Substitutions in a minibinder against the PRD domain of Staphylococcus aureus GlcT

Target, the GlcT PRD domain: HEMTLINNVIKKGIDIIESDLVTTVDKESLQYQRFIRHVQFLIRRLRRKEYIHAQDDFVSMIKNHYPICYNTAYKILTMIQKQFDVNISESEIIYLTLHIHHFEERINQS

Starting binder, 94 residues: GEKEIALKLIKVAGNEKRRAKLSKRLKKKGAKKGIDDDRVEEFVWRLVGVAGVYNSIKSPKFREIIERQVIHLAKNPDFKDFVVEEEEKVLKES

The two are predicted to dock like this:
Amino acid sequence: HEMTLINNVIKKGIDIIESDLVTTVDKESLQYQRFIRHVQFLIRRLRRKEYIHAQDDFVSMIKNHYPICYNTAYKILTMIQKQFDVNISESEIIYLTLHIHHFEERINQS
Amino acid sequence: GEKEIALKLIKVAGNEKRRAKLSKRLKKKGAKKGIDDDRVEEFVWRLVGVAGVYNSIKSPKFREIIERQVIHLAKNPDFKDFVVEEEEKVLKES
Repeated sequence: HEMTLINNVIKKGIDIIESDLVTTVDKESLQYQRFIRHVQFLIRRLRRKEYIHAQDDFVSMIKNHYPICYNTAYKILTMIQKQFDVNISESEIIYLTLHIHHFEERINQS
Repeated sequence: GEKEIALKLIKVAGNEKRRAKLSKRLKKKGAKKGIDDDRVEEFVWRLVGVAGVYNSIKSPKFREIIERQVIHLAKNPDFKDFVVEEEEKVLKES
């Protein structure tokens, strides 16, 4: 049942990534596996009410460097926030952005 | 100093074998403090994310910001003794 919930979150998250980055995610890719692992840790943190923190200058740098990926991460975490009835910090958005940008880098490298 | 520790952690997080070694060492230390293995893996995973950005962004200014974020992560109360030990090791090697 927890696996089903996590799988549903991952499916919806990939839909958002594909739409926002105008791409098709390869489920055999390293980026996909890293996204899954991050979502699993994120959900566990949210259930334990554990905090992570990113320093202000790091937050600003990531937002400016990866604005589309930041917005994509924001959408995914808003979906998770609604589904789990939890509050999402900007630090969580930043850390998810660190993994989403690899989908964007693959697009730009071609 | 802290920069040398940050660079070491970035290199370790980016290398799968060295990352596994770090995880194993931290799990051993964490067990003595009652820290479960999943919290160790979560910590290492955050280092992996930050290390990936470091490899992608080449600006010295931005790299300094990333290095400070790595040190910020390492000063986590669960693992702060690790940072102290690595700092002492770097000083002795200098």

The site had a basic region, where target Arg34, Arg37, Arg44, Arg45 and Arg48 accompanied His38 and Phe41, and a more hydrophobic region around target Phe58, Met61, Ile62, Tyr95 and Leu98. Binder helix 3 spanned both, while helix 4 lay along the target from His53 to His65. All structures were computed, and each outcome came from comparing predicted interface scores, with nothing measured. Each design was made from and compared with the working design, the best so far, which at first was the starting binder.

1. Glu42 to Trp, Ser56 to Lys, Ile66 to Phe and Arg68 to His gave a design far inferior by the score. Binder positions 42 and 68 lost their salt bridges to target Arg45 and Asp57, and binder Trp45 no longer packed against target His38 and His99. The new Phe66 reached more of the hydrophobic region, but this apparently did not compensate. No single substitution could be blamed.

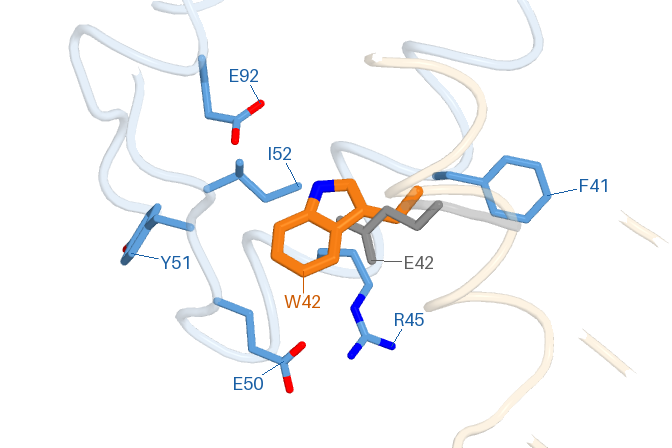
Glu42 to Trp near target Phe41, Arg45 and Glu50, with the old side chain gray, the new one orange and target residues blue. Throughout, dashed lines are the polar contacts of just the one model drawn; a bond that most other predictions lack is treated as absent in the text.

2. Asp36 to Ser, Trp45 to Tyr, Gly49 to Ala and Lys89 to Glu left the score about level and were not kept. Ser36 gave up the salt bridge to target Arg48, and Tyr45 lacked the tryptophan's hydrogen bonds to target His38 and His99. Ala49 may have offset these losses by resting against target Leu98 and His99 and making a backbone hydrogen bond to His102. Binder position 89 lay outside the interface.

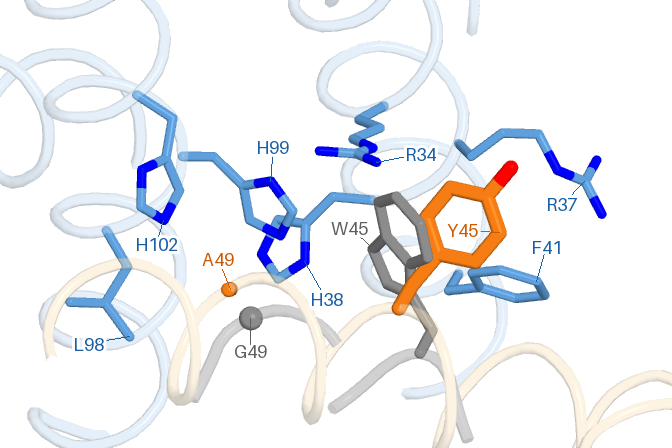
Trp45 to Tyr and Gly49 to Ala, with target His38, Phe41, Leu98, His99 and His102.

3. Together, Asp36 to Thr, Arg39 to Trp, Glu42 to Met and Trp45 to Tyr were expected to hurt. The first three removed salt bridges to target Arg48, Glu50 and Arg45, respectively. Tyr45 this time preserved the hydrogen bonds to target His38 and His99, so lost charge pairing was the likelier cause.

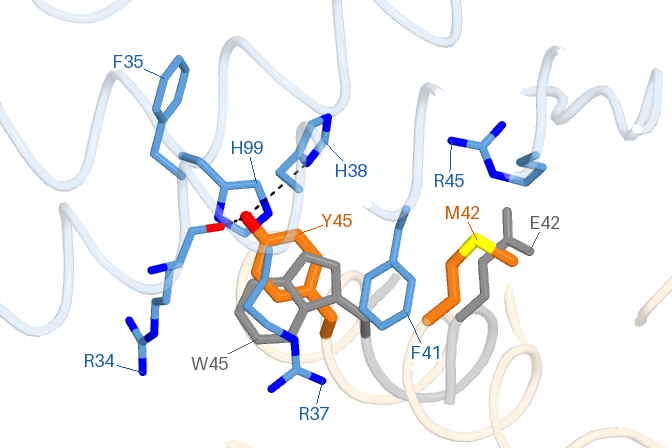
Trp45 to Tyr and Glu42 to Met, with target Arg34, His38, Arg45 and His99.

4. A design carrying Arg39 to His, Glu41 to Trp, Gly49 to Leu and Gln69 to Tyr was slightly inferior by the score. Binder Gln69 had hydrogen bonded to target Tyr95 and the backbone of His53 and Gln55, whereas tyrosine kept only the packing against target Ala54 and Phe58. His39 lost the salt bridge to target Glu50. Broader packing by binder Trp41 and Leu49 may have limited the cost.

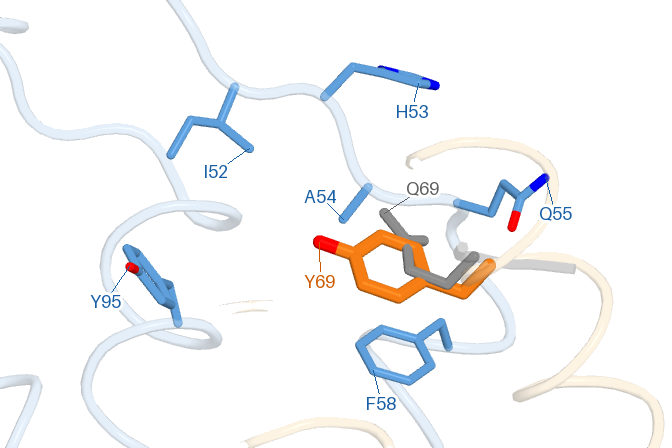
Gln69 to Tyr, with target His53, Gln55, Phe58 and Tyr95.

5. Val53 to Ala, made alone, scarcely moved the score and was set aside. The valine had rested on target Ile62 and Leu98, which the shorter alanine only grazed. That packing therefore seemed to contribute little.

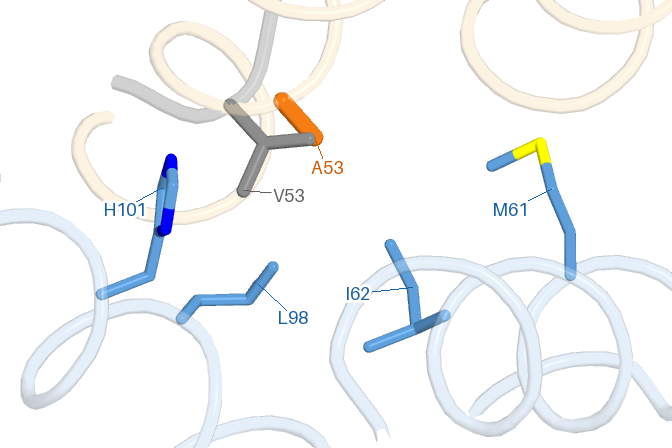
Val53 to Ala, with target Ile62 and Leu98.

6. Phe62 to Lys was superior by the score and gave the new working design. The phenylalanine had lain against target Met61 and His65. Lysine kept the Met61 contact and hydrogen bonded to His65. Its hydrocarbon stem and polar tip probably suited a spot where a nonpolar side chain adjoined a polar one.

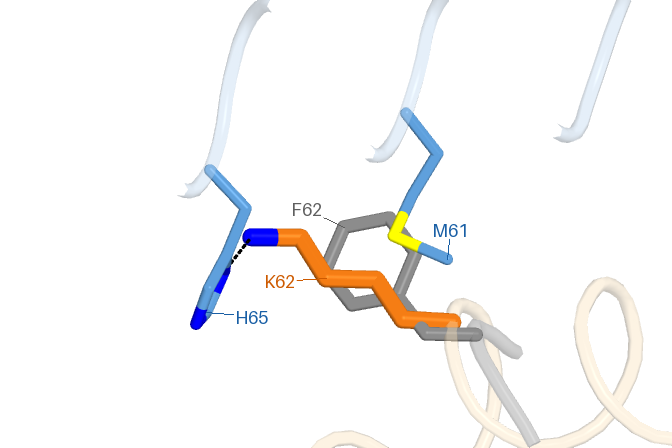
Phe62 to Lys, with target Met61 and His65.

7. Glu16 to Asp, Asp38 to Glu, Arg68 to Lys and His72 to Phe were expected to help slightly, and all were carried forward. Asp16 made no lasting contact, and Glu38 preserved the salt bridge to target Arg44. Lys68 lost the bridge to target Asp57, while Phe72 still lay against target His53 and Gln55 but could not form the histidine's hydrogen bond. These contacts did not explain the small gain.

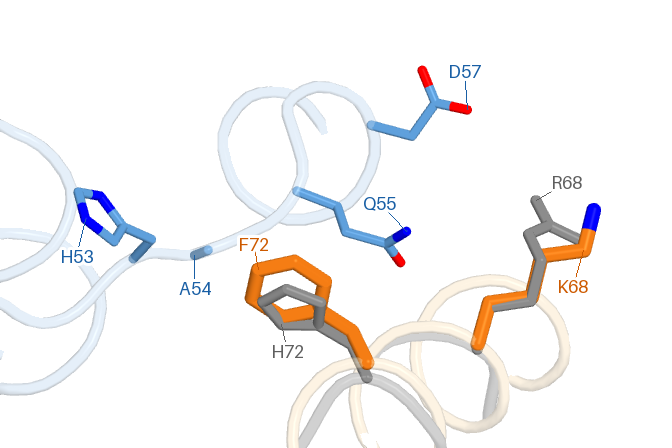
His72 to Phe and Arg68 to Lys, with target His53, Gln55 and Asp57.

8. With Glu42 to Gln, Lys62 to Leu, Gln69 to Ile and Phe72 to Ile, the design was far inferior by the score. The binder could not be placed reliably on the target, so its new contacts were unknown. The aliphatic replacements at 62 and 69 could not have kept the side-chain hydrogen bonds to target His65, Gln55 and Tyr95, a plausible cause, although binder position 42 also lost its charge and 72 its ring.

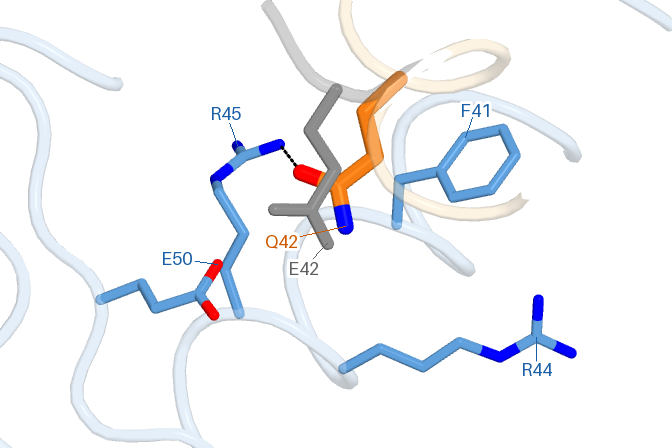
Glu42 to Gln, with target Phe41, Arg44, Arg45 and Glu50.

9. Arg19 to Glu, Trp45 to Tyr, Val50 to Leu and Val53 to Ser were neutral as a group, and the working design stood. Glu19 formed a salt bridge with target Arg34, and Leu50 reached target Tyr95 as well as Phe58. Against this, Tyr45 lost packing with target His38 and His99, and Ser53 only brushed target Ile62 and Leu98. Gains and losses may have cancelled.

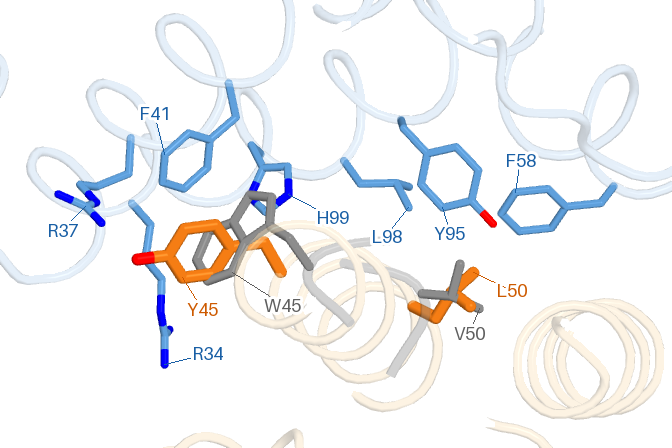
Trp45 to Tyr and Val50 to Leu, with target Phe41, Phe58, Tyr95 and His99.

10. Ile65 to His made no appreciable difference to the score and was not retained. The binder's new histidine kept the isoleucine's contacts with target Asp57 and Met61 but lost Phe58. A partly polar setting could explain why either side chain served.

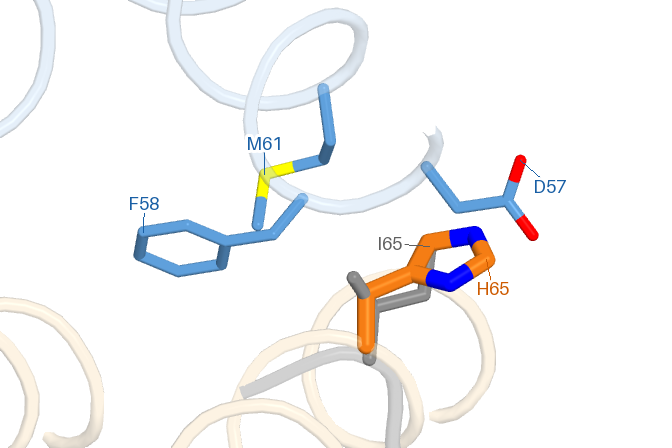
Binder Ile65 to His, with target Asp57, Phe58 and Met61.

11. Val50 to Phe was expected to hurt. Valine had packed against target Phe58, and the ring extended this to Tyr95 and Leu98. Since leucine had been tolerated in design 9, albeit with other substitutions, the rigid aromatic ring may simply have fitted this space poorly despite touching more of it.

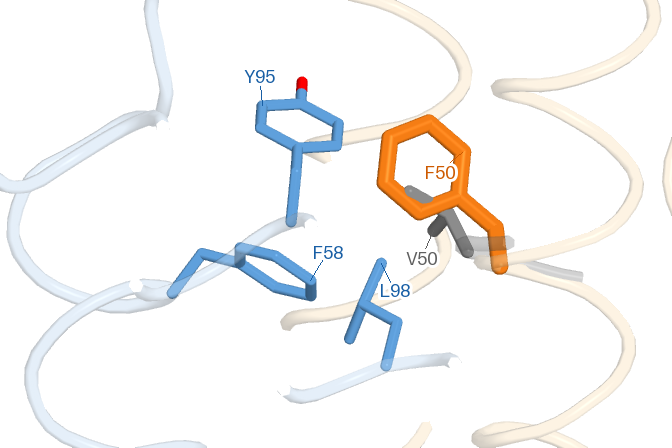
Val50 to Phe, with target Phe58, Tyr95 and Leu98.

12. Ile57 to Val proved inferior by the score. From the loop after helix 3, the isoleucine had reached target Met61, His65 and Tyr66. Valine, one carbon smaller, retained only His65, suggesting that this position needed enough side chain to span the gap to the target.

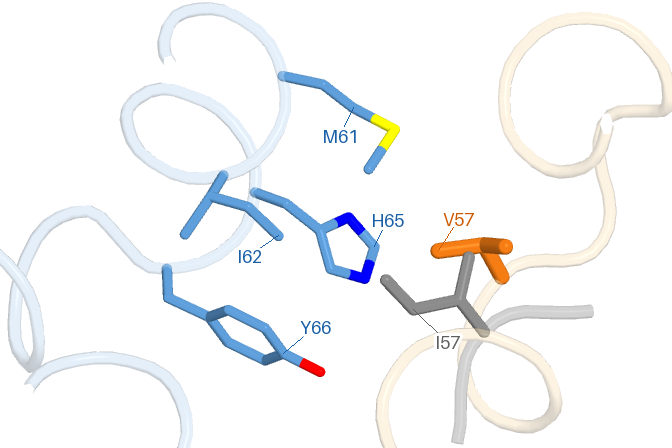
Ile57 to Val, with target Met61, His65 and Tyr66.

13. The combination of Arg39 to Lys, Phe43 to His, Arg46 to Gln and Val50 to Ile was inferior by the score. Lys39 still paired with target Glu50, and Gln46 kept its packing against target Ile52 and Tyr95 while removing a positive charge near Arg45. Ile50 exchanged target Phe58 for Tyr95. Binder position 43 had no stable target contact, though histidine there might have disturbed the binder's own packing. The cause remained unclear.

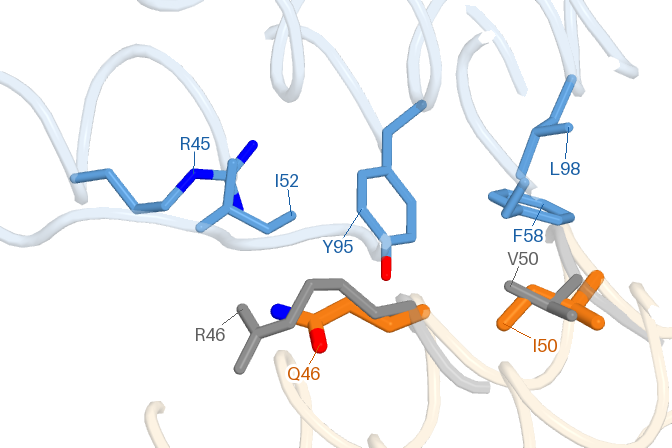
Arg46 to Gln and Val50 to Ile, with target Arg45, Ile52, Phe58 and Tyr95.

14. Arg19 to Val, Val48 to Gln, Val50 to Met and Ile57 to Trp roughly matched the working design and did not replace it. Trp57 left target Met61 and His65 but packed and hydrogen bonded with Tyr66 and His101, consistent with a need for reach. Met50 added contact with target Tyr95 and Gln48 with target Arg34, while Val19 stayed clear. Binder Trp45, however, lost its packing against target Arg37 and Phe41.

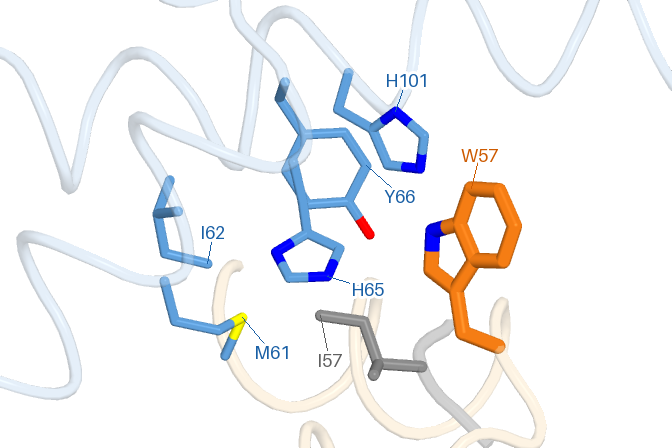
Ile57 to Trp, with target Met61, His65, Tyr66 and His101.

15. Arg19 to Glu, Arg46 to Lys, Val53 to Ala and Gln69 to Asn were together superior by the score and entered the working design. Glu19 gained a salt bridge to target Arg34. Lys46 still lay against target Ile52 and Tyr95, but its charge no longer sat close to target Arg45. Asn69 maintained hydrogen bonding to target Gln55 and Tyr95, and Ala53 gave up packing, as in design 5. Better charge matching was a reasonable explanation, but Glu19 had also appeared in the neutral design 9, and no one substitution could take the credit.

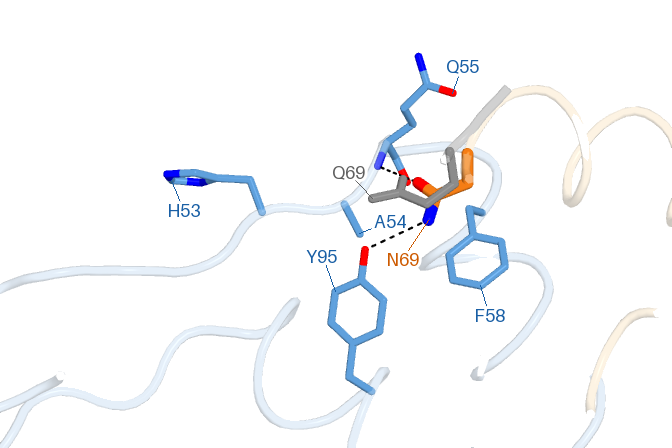
Gln69 to Asn, with target Gln55, Phe58 and Tyr95.

16. Ser56 to Asp was expected neither to help nor to hurt, so serine stayed. Aspartate kept the hydrogen bond to target Tyr66 and added another to His101, but it brought a negative charge near target Glu105, which may have cancelled the benefit.

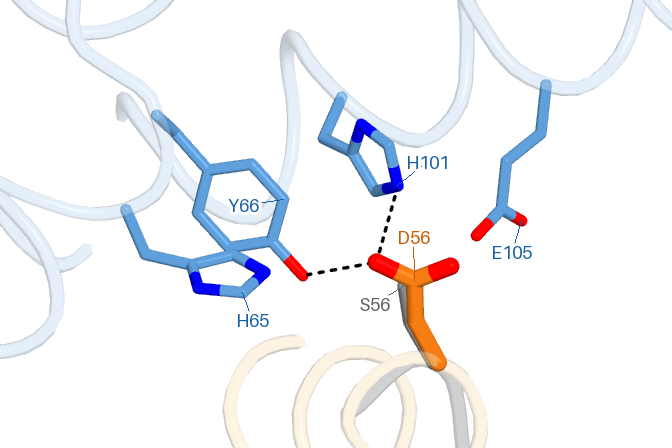
Ser56 to Asp, with target Tyr66, His101 and Glu105.

17. Ser56 to Val left the score essentially unchanged and was not adopted. Valine traded the hydrogen bond to target Tyr66 for packing against target Glu105, implying that the bond was dispensable.

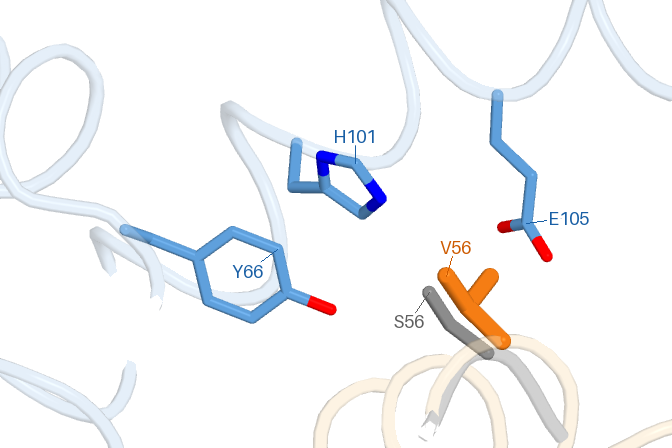
Ser56 to Val, with target Tyr66, His101 and Glu105.

Design 15 was the best overall, far superior to the starting binder by the score and with a confidently predicted interface. It carried Phe62 to Lys from design 6; Glu16 to Asp, Asp38 to Glu, Arg68 to Lys and His72 to Phe from design 7; and its own Arg19 to Glu, Arg46 to Lys, Val53 to Ala and Gln69 to Asn.

Final binder: GEKEIALKLIKVAGNDKREAKLSKRLKKKGAKKGIDDERVEEFVWKLVGVAGAYNSIKSPKKREIIEKNVIFLAKNPDFKDFVVEEEEKVLKES

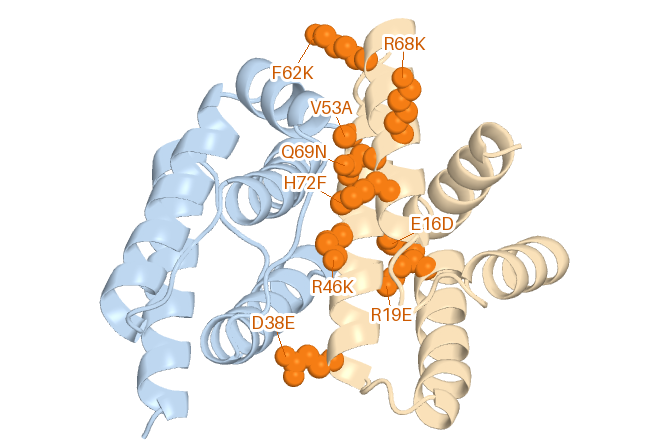
The final complex, with the target pale blue, the binder pale orange and side chains that differ from the start as orange spheres.

The predictions favored acidic side chains facing the target's basic region. In the final model, binder Asp16 and Glu19 paired with target Arg34, binder Glu38 with Arg44 and Arg48, binder Glu41 with Arg37, and binder Glu42 with Arg45, while binder Arg39 met the acidic target Glu50. Every design that replaced Glu42 was inferior, although it was never changed alone. Binder Trp45 supplied an aromatic ring against target His38 and His99, and no design with tyrosine there was superior.

Over the hydrophobic region, the predictions favored a modest aliphatic side chain at binder position 50 and at least the reach of isoleucine at 57. They also favored side chains that combined packing with polarity: lysine at 62, beside target Met61 and His65, and, on less direct evidence, an amide at 69 bonded to target Gln55 and Tyr95. Binder positions 53, 56 and 65 tolerated the single substitutions tried. The clearest things to avoid were phenylalanine at 50, valine at 57, and the removal of several salt bridges or hydrogen bonds at once without compensating contacts.